# Fitting a nanobody to a helical face of FliT

The surface this nanobody covers on the flagellar protein FliT is almost entirely helical. One stretch offers mainly polar side chains, and another lines up alanine and leucines among serines and charged residues. Every effect on binding described here, like every structure, is computed and has not been measured.

Target: MNQIFANLNKLENQMQAAFSNQSWDEVEGVDDSINQYCRELMSLVDRGQVDEADAKQAMDNVMALYRSLIELLKSRKDQAGSQLKRLQSEKEAIRQYSRSTFCK

Starting nanobody: QVQLQESGGGLVQPGGSLRLSCAASGFTSRIILLRWYRQAPGEEREFVAFIFSRTGATNYADSVKGRFTISRDNGKNTLYLQMNSLKPEDTAVYFCVADASSSGPSWGQGTQVTVSS

Structure prediction before any mutation:
């Protein structure tokens, strides 16, 4: 339980570094890993195996990071197409899960 | 209401230095990313630099790399831009931008930097 949250935090830090270095292959790999851990976290929530408040906070943190990355890409005009699409799609998937599971 | 207030702009000779500050207030959620942009007359806004609040990771536009340094005060919501070896082409209005966890970007009103001999 605690390990999944620590792993997500580490991946978020890795994403910030990869973005700052413009290491786009690394951004893709870290995005895939974050997606995998978010899917596992969702599964743990559905099975009642993690604290729901902790899980919500972790997913909110991922969504907030991805919002800032998307704004950076849009306002800087560095990346069009696939990178922006990837980050938007993943953020929206997390947002929709959170809305259906935690909203109210 | 979120407010960003830039300061530190002015007139400086080529080769000179300026330090811009941006004070952020009214944020009800965590600030994720802080940025500087600039806009010269008749041109579109141009990215200058960004810093991630949590990790301190930074990036710069090629035109300012090695001359400008972005930083922040962890004890206050203050963003800085140290501008060294200034050139006439650095003349612009400089804007700070903040991305908070629960909102879209917030822009300051800008501060004028003029580099002229």
């Amino acid at each position: 339980m605690n390990q999944i949250f620590a792993n997500l935090n580490k991946l978020e830090n890795q994403m910030q570094a990869a973005f700052s270095n413009q290491s786009w292959d690394e951004v893709e790999g870290v995005d895939d890993s974050i997606n995998q851990y978010c899917r596992e976290l969702m599964s743990l929530v559905d099975r009642g195996q993690v604290d729901e408040a902790d899980a919500k906070q972790a997913m909110d943190n991922v969504m907030a990071l991805y919002r800032s990355l998307i704004e950076l890409l849009k306002s800087r005009k560095d990346q069009a197409g696939s990178q922006l699409k990837r980050l938007q799609s993943e953020k929206e998937a997390i947002r929709q899960y959170s809305r259906s599971t935690f909203c109210k | 209401q979120v407010q960003l207030q830039e300061s530190g702009g002015g007139l400086v000779q080529p080769g000179g230095s300026l330090r811009l500050s941006c004070a952020a207030s009214g944020f009800t959620s965590r600030i994720i990313l802080l940025r500087w942009y600039r806009q010269a007359p008749g041109e579109e806004r141009e990215f200058v630099a960004f810093i991630f609040s949590r990790t301190g990771a930074t990036n710069y536009a090629d035109s300012v790399k090695g001359r400008f340094t972005i930083s922040r005060d962890n004890g206050k919501n203050t963003l800085y831009l140290q501008m060294n070896s200034l050139k006439p082409e650095d003349t612009a209005v400089y804007f700070c931008v903040a991305d908070a966890s629960s909102s879209g970007p917030s822009w300051g009103q800008g501060t004028q930097v003029t580099v002229s001999s």

Residues are numbered sequentially along each chain, with no antibody numbering scheme. Mutations are always in the binder. Each step modifies the parent, the best design so far, and only an improvement is carried forward.

## Step 1

We put tyrosine in place of Arg30, tyrosine in place of Phe50 and arginine in place of Thr55. On the target, Arg30 hydrogen-bonds to Asn61, Phe50 rests on Ser20 and Leu72, and Thr55 lies against Asn13 and Gln16, bonding to the latter.

The predicted interface is far worse than the parent's. Tyr50 and the binder's Ala100 backbone gain hydrogen bonds, to the target's Phe19 backbone and Arg67 respectively. These apparently cannot offset losing the bonds to Asn61 and Gln16 and the packing on Ser20.

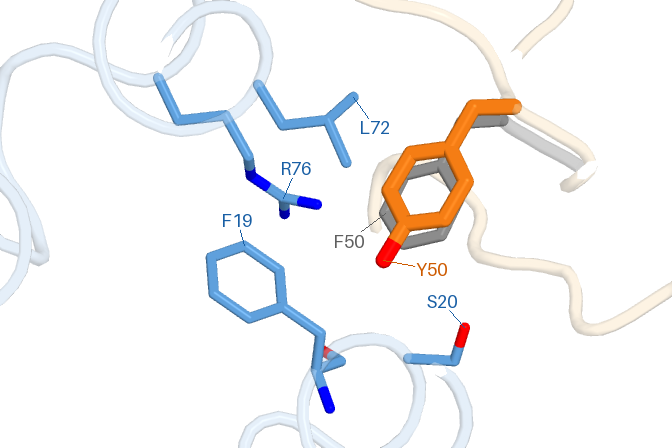
Tyrosine in place of Phe50 near target Phe19, Ser20 and Leu72, with the old side chain gray, the new one orange and target residues blue, as in all close-ups. The close-ups each come from a single predicted structure, whose polar contacts are dashed; some don't hold up in repeat predictions, and the text doesn't count them.

## Step 2

Next come threonine in place of Ile32, isoleucine in place of Leu33 and isoleucine in place of Phe50. The originals touch the target at Ala64, at Ser68 and Leu72, and at Ser20 and Leu72, respectively.

Introducing these is predicted to lower binding sharply, and no reliable pose emerges. Altering three hydrophobic contacts at once may leave the helix poorly covered.

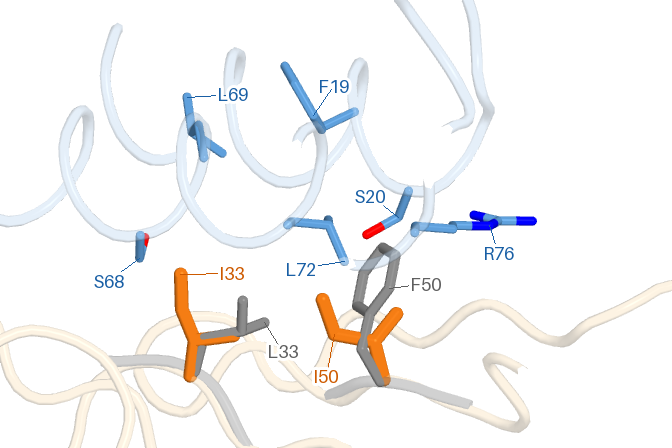
Isoleucine in place of Leu33 and Phe50, overlaid on the parent's pose, near target Ser20, Ser68 and Leu72.

## Step 3

Tyrosine goes in place of Ile32, which leans on target Ala64, and glycine in place of Ser103, which grazes target Arg67.

Relative to the parent, the predicted interaction is weaker. Tyr32 keeps Ala64 and hydrogen-bonds to target Asn61, while binder Arg30 loses that same partner and binder Asn59 stops packing against target Ser20. The hydroxyl may merely displace an existing bond, and glycine may loosen CDR3.

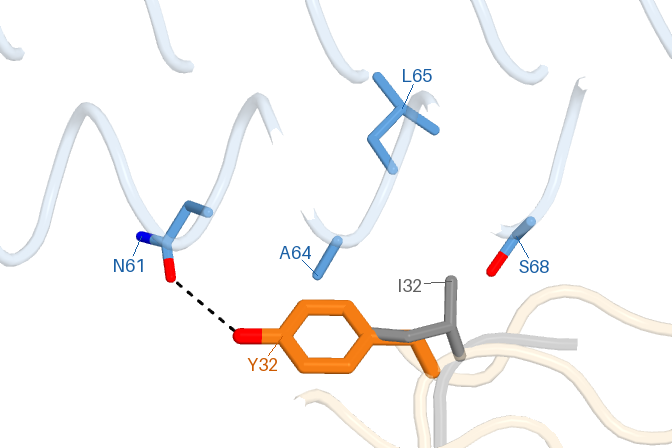
Tyrosine in place of Ile32, near target Asn61, Ala64, Leu65 and Ser68.

## Step 4

The only mutation is aspartate in place of Arg54, a CDR2 residue that forms a salt bridge with target Glu12 and a hydrogen bond with Asn13.

The predicted interface is better, and this becomes the parent. Asp54 gives up both interactions and only brushes target Gln16, so the contacts do not explain the gain. Perhaps a short side chain fits here more easily; an exposed salt bridge is often worth little.

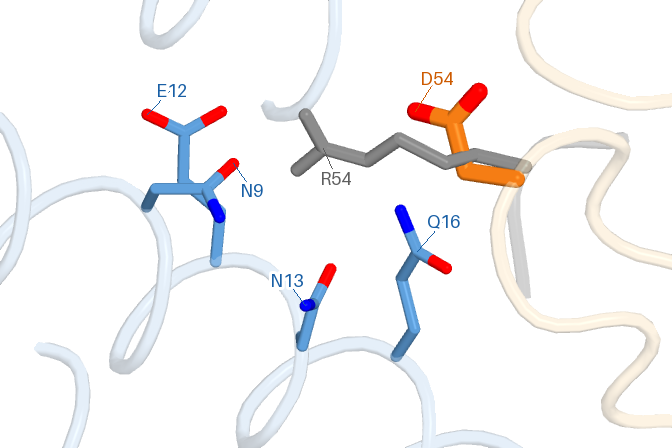
Aspartate in place of Arg54, near target Glu12, Asn13 and Gln16.

## Step 5

We try asparagine in place of Asp54 and leucine in place of Thr58, which only skim target Gln16 and Ser20, respectively.

Introducing the pair is expected to raise binding, and both are kept. Asn54 hydrogen-bonds to target Asn13 and Gln16, Leu58 stays marginal, and binder Ile32 eases off target Ala64. Asparagine is the likelier contributor, since its amide can both donate to and accept from the target's amides, but it is not tested alone.

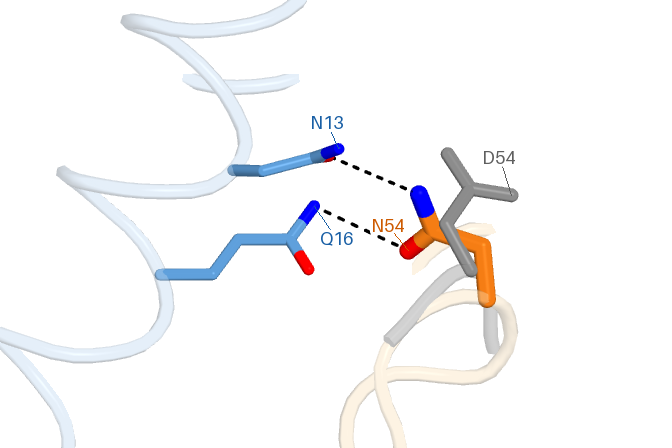
Asparagine in place of Asp54, beside target Asn13 and Gln16.

## Step 6

Proline goes in place of Thr55, which sits against target Asn13 and Gln16, and phenylalanine in place of Ser101, whose backbone bonds to target Arg67.

Against the parent, the modelled interaction is much weaker. Phe101 keeps the backbone bond and reaches target Asp60, Asn61 and Ala64. Pro55, however, hardly engages, and binder Asn54 trades both its hydrogen bonds for one from its backbone to Gln16. Proline, with neither hydroxyl nor backbone NH, plausibly disrupts this polar network.

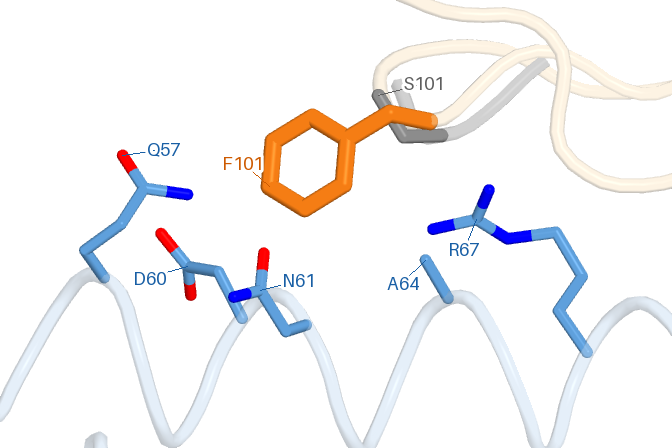
Phenylalanine in place of Ser101, near target Asp60, Asn61, Ala64 and Arg67.

## Step 7

Here proline goes in place of both Thr55 and Ala57. Each lies against target Gln16, and Thr55 also bonds to it and touches Asn13.

The predicted interface is worse than the parent's. Pro55 packs against target Asn13, and Pro57 against Gln16 and Ala17, but the hydrogen bonds of binder residues 54 and 55 disappear. Nonpolar packing seems a poor substitute on this amide-rich patch.

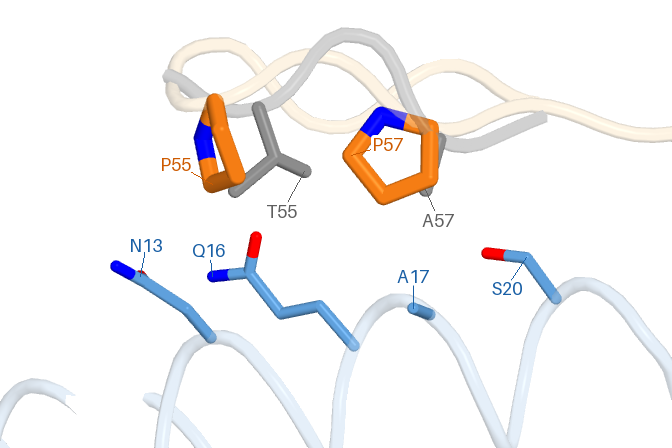
Proline in place of Thr55 and Ala57, near target Asn13, Gln16 and Ala17.

## Step 8

We put aspartate in place of Ile32, now only lightly touching target Ala64 and Ser68, and valine in place of Phe50, which covers target Ser20 and Leu72.

Introducing them is predicted to cut binding heavily, leaving no dependable placement. A carboxylate beside a largely nonpolar patch is probably costly, and valine lacks the ring's reach.

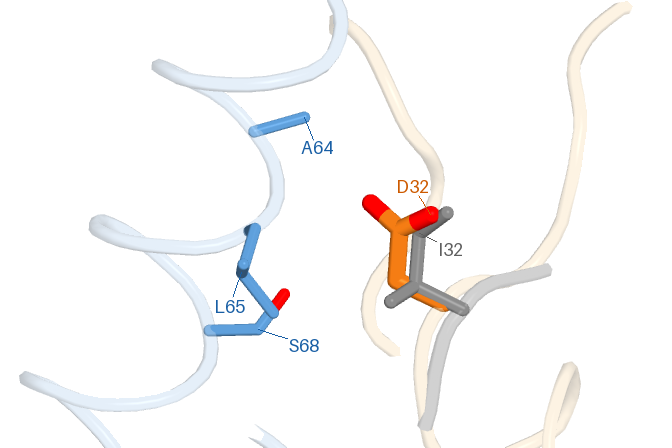
Aspartate in place of Ile32, near target Ala64, Leu65 and Ser68.

## Step 9

This variant has threonine in place of Phe50, arginine in place of Ala57 and tyrosine in place of Ser103. The originals meet the target at Ser20 and Leu72, at Gln16, and faintly at Arg67.

Compared with the parent, the computed interaction is far weaker, and the binder's position becomes uncertain. Losing the ring over Leu72 is again a suspect, though either enlarged side chain could also crowd the interface.

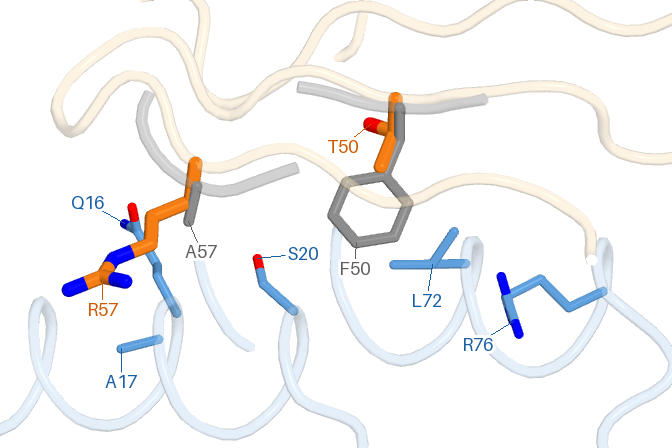
Threonine in place of Phe50 and arginine in place of Ala57, near target Gln16, Ser20 and Leu72.

## Step 10

Valine goes in place of both Ile32 and Ala57, and glutamine in place of Pro105. On the target, Ile32 grazes Ala64 and Ser68, Ala57 rests on Gln16, and Pro105 on Glu71.

The modelled interface is worse than the parent's. All three new residues make only glancing contact, so the lost packing against Gln16 and Glu71 may be the cost.

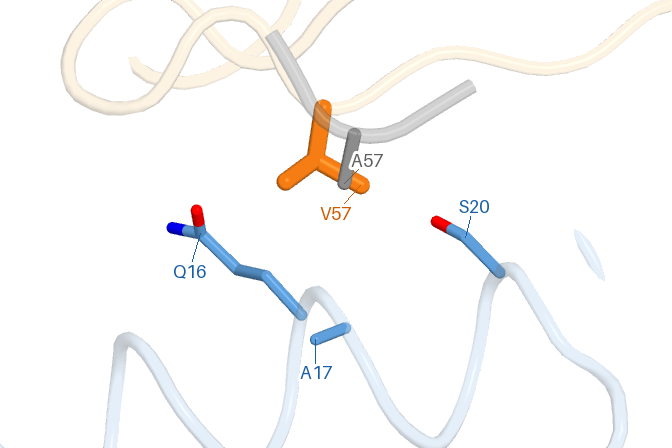
Valine in place of Ala57, near target Gln16, Ala17 and Ser20.

## Step 11

We try lysine in place of Arg35, which lies against target Leu72, and glutamate in place of Ser103, at the fringe of target Arg67.

Introducing these should leave predicted binding about intact, so the parent stays. Lys35 withdraws from Leu72, and Glu103 forms no salt bridge. Possibly in compensation, binder Phe47 and Phe50 pick up target Leu72 and Phe19, and binder Asp99 bonds to target Ser68.

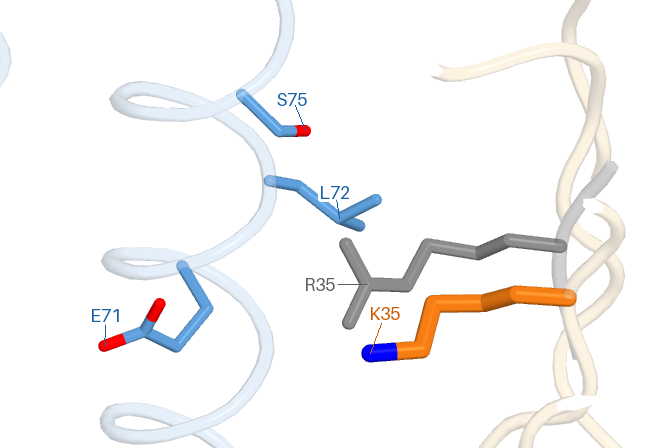
Lysine in place of Arg35, near target Glu71, Leu72 and Ser75.

## Step 12

The mutations are glutamine in place of Phe52, histidine in place of Thr55 and arginine in place of Asp99. On the target, Phe52 spans Gln16 and Leu69, Thr55 engages Asn13 and Gln16, and Asp99 skirts Ser68 and Glu71.

Relative to the parent, the predicted interaction is much weaker, with no trustworthy pose. Removing a ring that bridges two helical stretches could be enough, but the other mutations may contribute.

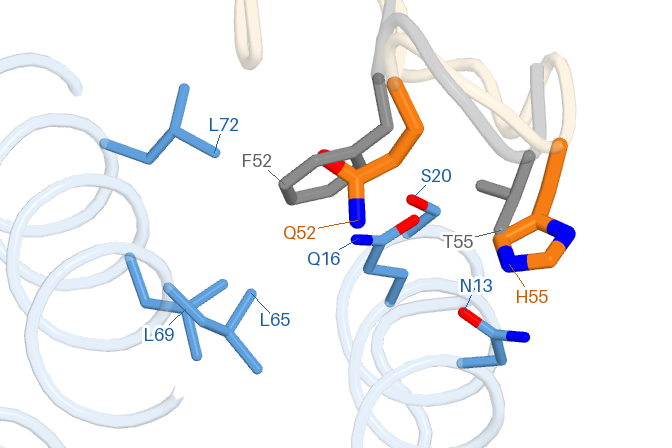
Glutamine in place of Phe52 and histidine in place of Thr55, overlaid on the parent's pose, near target Asn13, Gln16 and Leu69.

## Step 13

We put serine in place of Ala57, threonine in place of Leu58 and phenylalanine in place of Ser101. Ala57 rests on target Gln16, Leu58 brushes target Ser20, and Ser101's backbone bonds to target Arg67.

The computed interface is worse than the parent's. Ser57 loosens from Gln16, yet Phe101 again covers target Asp60, Asn61 and Ala64, and binder Ile32 and Asn59 regain contacts. The contacts offer no clear explanation, and more of them evidently need not help.

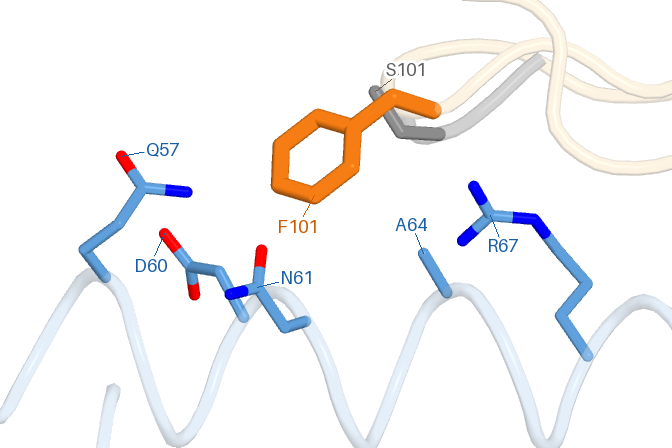
Phenylalanine in place of Ser101, with target Asp60, Asn61, Ala64 and Arg67.

## Step 14

Tryptophan goes in place of Phe52, which lies across target Gln16 and Leu69, and threonine in place of Leu58, which skims target Ser20.

Introducing both leaves expected binding essentially unchanged, and neither is kept. Trp52 retains the old partners, adds target Leu65, Ser68 and Leu72, and hydrogen-bonds to Ser20. A larger aromatic seems to fit, with no net benefit alongside Thr58.

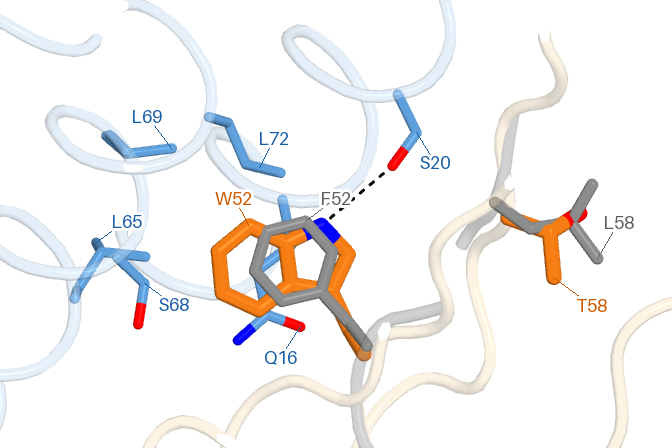
Tryptophan in place of Phe52 and threonine in place of Leu58, near target Gln16, Ser20, Leu69 and Leu72.

## Step 15

We test leucine alone in place of Phe52, the ring against target Gln16 and Leu69.

Beside the parent, the modelled interaction is far weaker, and no convincing pose is found. Here the effect belongs to a single position. Since tryptophan is tolerated, the site probably needs a broad, flat ring, and hydrophobicity alone falls short.

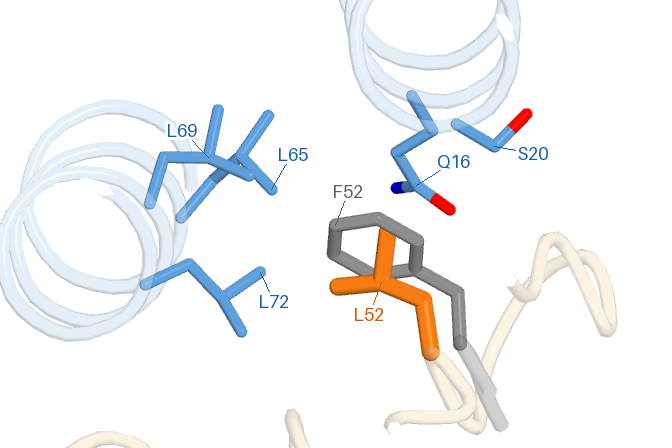
Leucine in place of Phe52, near target Gln16, Leu65 and Leu69.

## Step 16

This step has tryptophan in place of Phe50, lysine in place of Asn59 and serine in place of Asp99. On the target, Phe50 covers Ser20 and Leu72, Asn59 bonds to Ser20's backbone, and Asp99 grazes Ser68 and Glu71.

The predicted interface is far worse, with no well-defined arrangement. Tryptophan may be too bulky here, and lysine may forfeit the backbone bond while bringing positive charge near target Arg76.

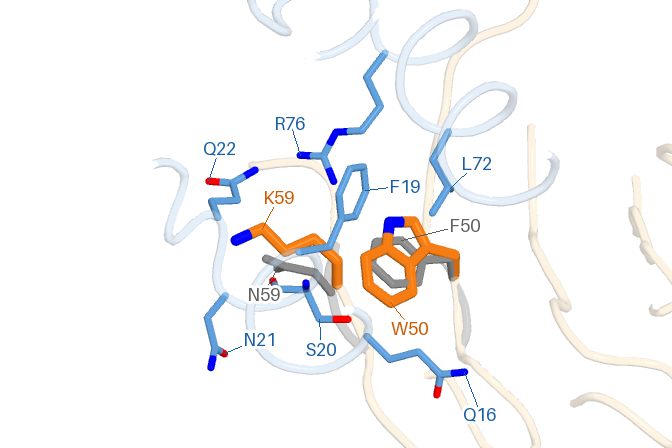
Tryptophan in place of Phe50 and lysine in place of Asn59, overlaid on the parent's pose, near target Ser20, Leu72 and Arg76.

## Step 17

We put serine in place of Arg35, tyrosine in place of Asn54 and glutamate in place of Leu58. Arg35 leans on target Leu72, Asn54 bonds to target Asn13 and Gln16, and Leu58 brushes target Ser20.

Introducing the three is predicted to lower binding. Ser35 makes no lasting contact, Tyr54 merely rests on Asn13, and Glu58 stays peripheral. Gains by binder Ile32, Phe50 and Asn59 apparently cannot make up for the lost packing and hydrogen bonds.

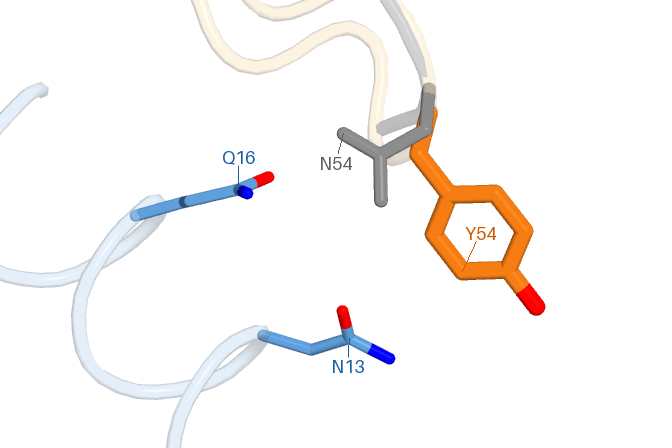
Tyrosine in place of Asn54, beside target Asn13 and Gln16.

## Step 18

The single mutation is asparagine in place of Pro105, which sits against target Glu71.

Relative to the parent, the predicted interaction is neither stronger nor weaker, and proline stays. Asn105 hardly reaches Glu71, suggesting that this packing matters little.

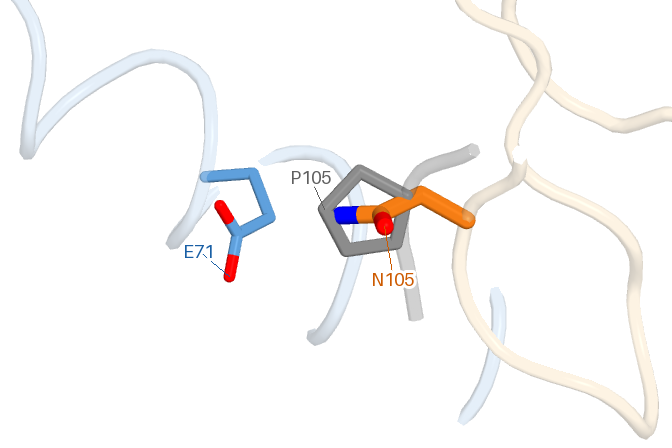
Asparagine in place of Pro105, beside target Glu71.

## Step 19

Phenylalanine goes in place of Ile32, tyrosine in place of Ser101 and asparagine in place of Gly104. On the target, Ile32 grazes Ala64 and Ser68, Ser101's backbone bonds to Arg67, and Gly104 skims that arginine.

The predicted interface is better, and all three are kept. Phe32 settles onto target Ala64, Leu65 and Ser68, Tyr101 exchanges the backbone bond for packing against Asn61, and Asn104 remains marginal. Binder Leu33 leaves target Ser68 and Leu72, but binder Arg35 gains a salt bridge to target Glu71, and Phe47 and Phe50 reach target Leu72 and Phe19. Fuller aromatic cover of the helix is a plausible cause, though no mutation is isolated.

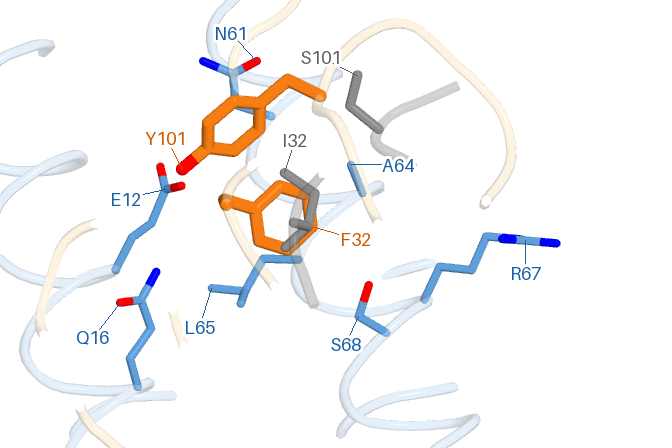
Phenylalanine in place of Ile32 and tyrosine in place of Ser101, near target Asn61, Ala64, Leu65 and Ser68.

## What FliT wants from a binder

The best design comes from step 19 and differs from the start by Phe32, Asn54, Leu58, Tyr101 and Asn104. Its interface is confidently modelled and predicted to be far better than the original.

Final nanobody: QVQLQESGGGLVQPGGSLRLSCAASGFTSRIFLLRWYRQAPGEEREFVAFIFSNTGALNYADSVKGRFTISRDNGKNTLYLQMNSLKPEDTAVYFCVADAYSSNPSWGQGTQVTVSS

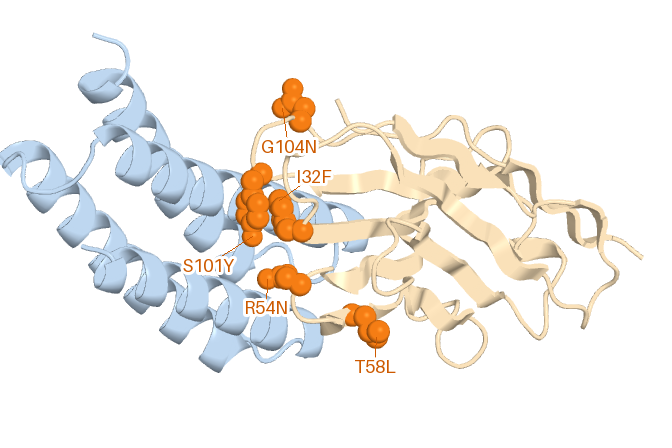
The whole final complex, with the target pale blue, the binder pale orange and side chains that differ from the start as orange spheres.

The predictions favor aromatic rings over the target's nonpolar strip from Ala64 to Leu72. The evidence is clearest at binder position 52, where phenylalanine or tryptophan serves and leucine does not. Every variant replacing Phe50 fares far worse, though always with other mutations. Phe32 and Tyr101 are favored as part of a combination.

Against target Asn13 and Gln16, the models prefer small hydrogen-bonding residues, Asn54 and Thr55, with a compact Ala57 nearby. The final design also pairs binder Asn59 with the target's Ser20 backbone, Tyr37 with target Ser75, and Arg35 and Glu44 with target Glu71 and Lys77, though none of these is tested alone. Binder positions 58, 103 and 105 appear more forgiving.

The predictions argue against shrinking the rings at binder positions 50 and 52, putting proline at 55, or keeping arginine at 54 for the sake of its salt bridge.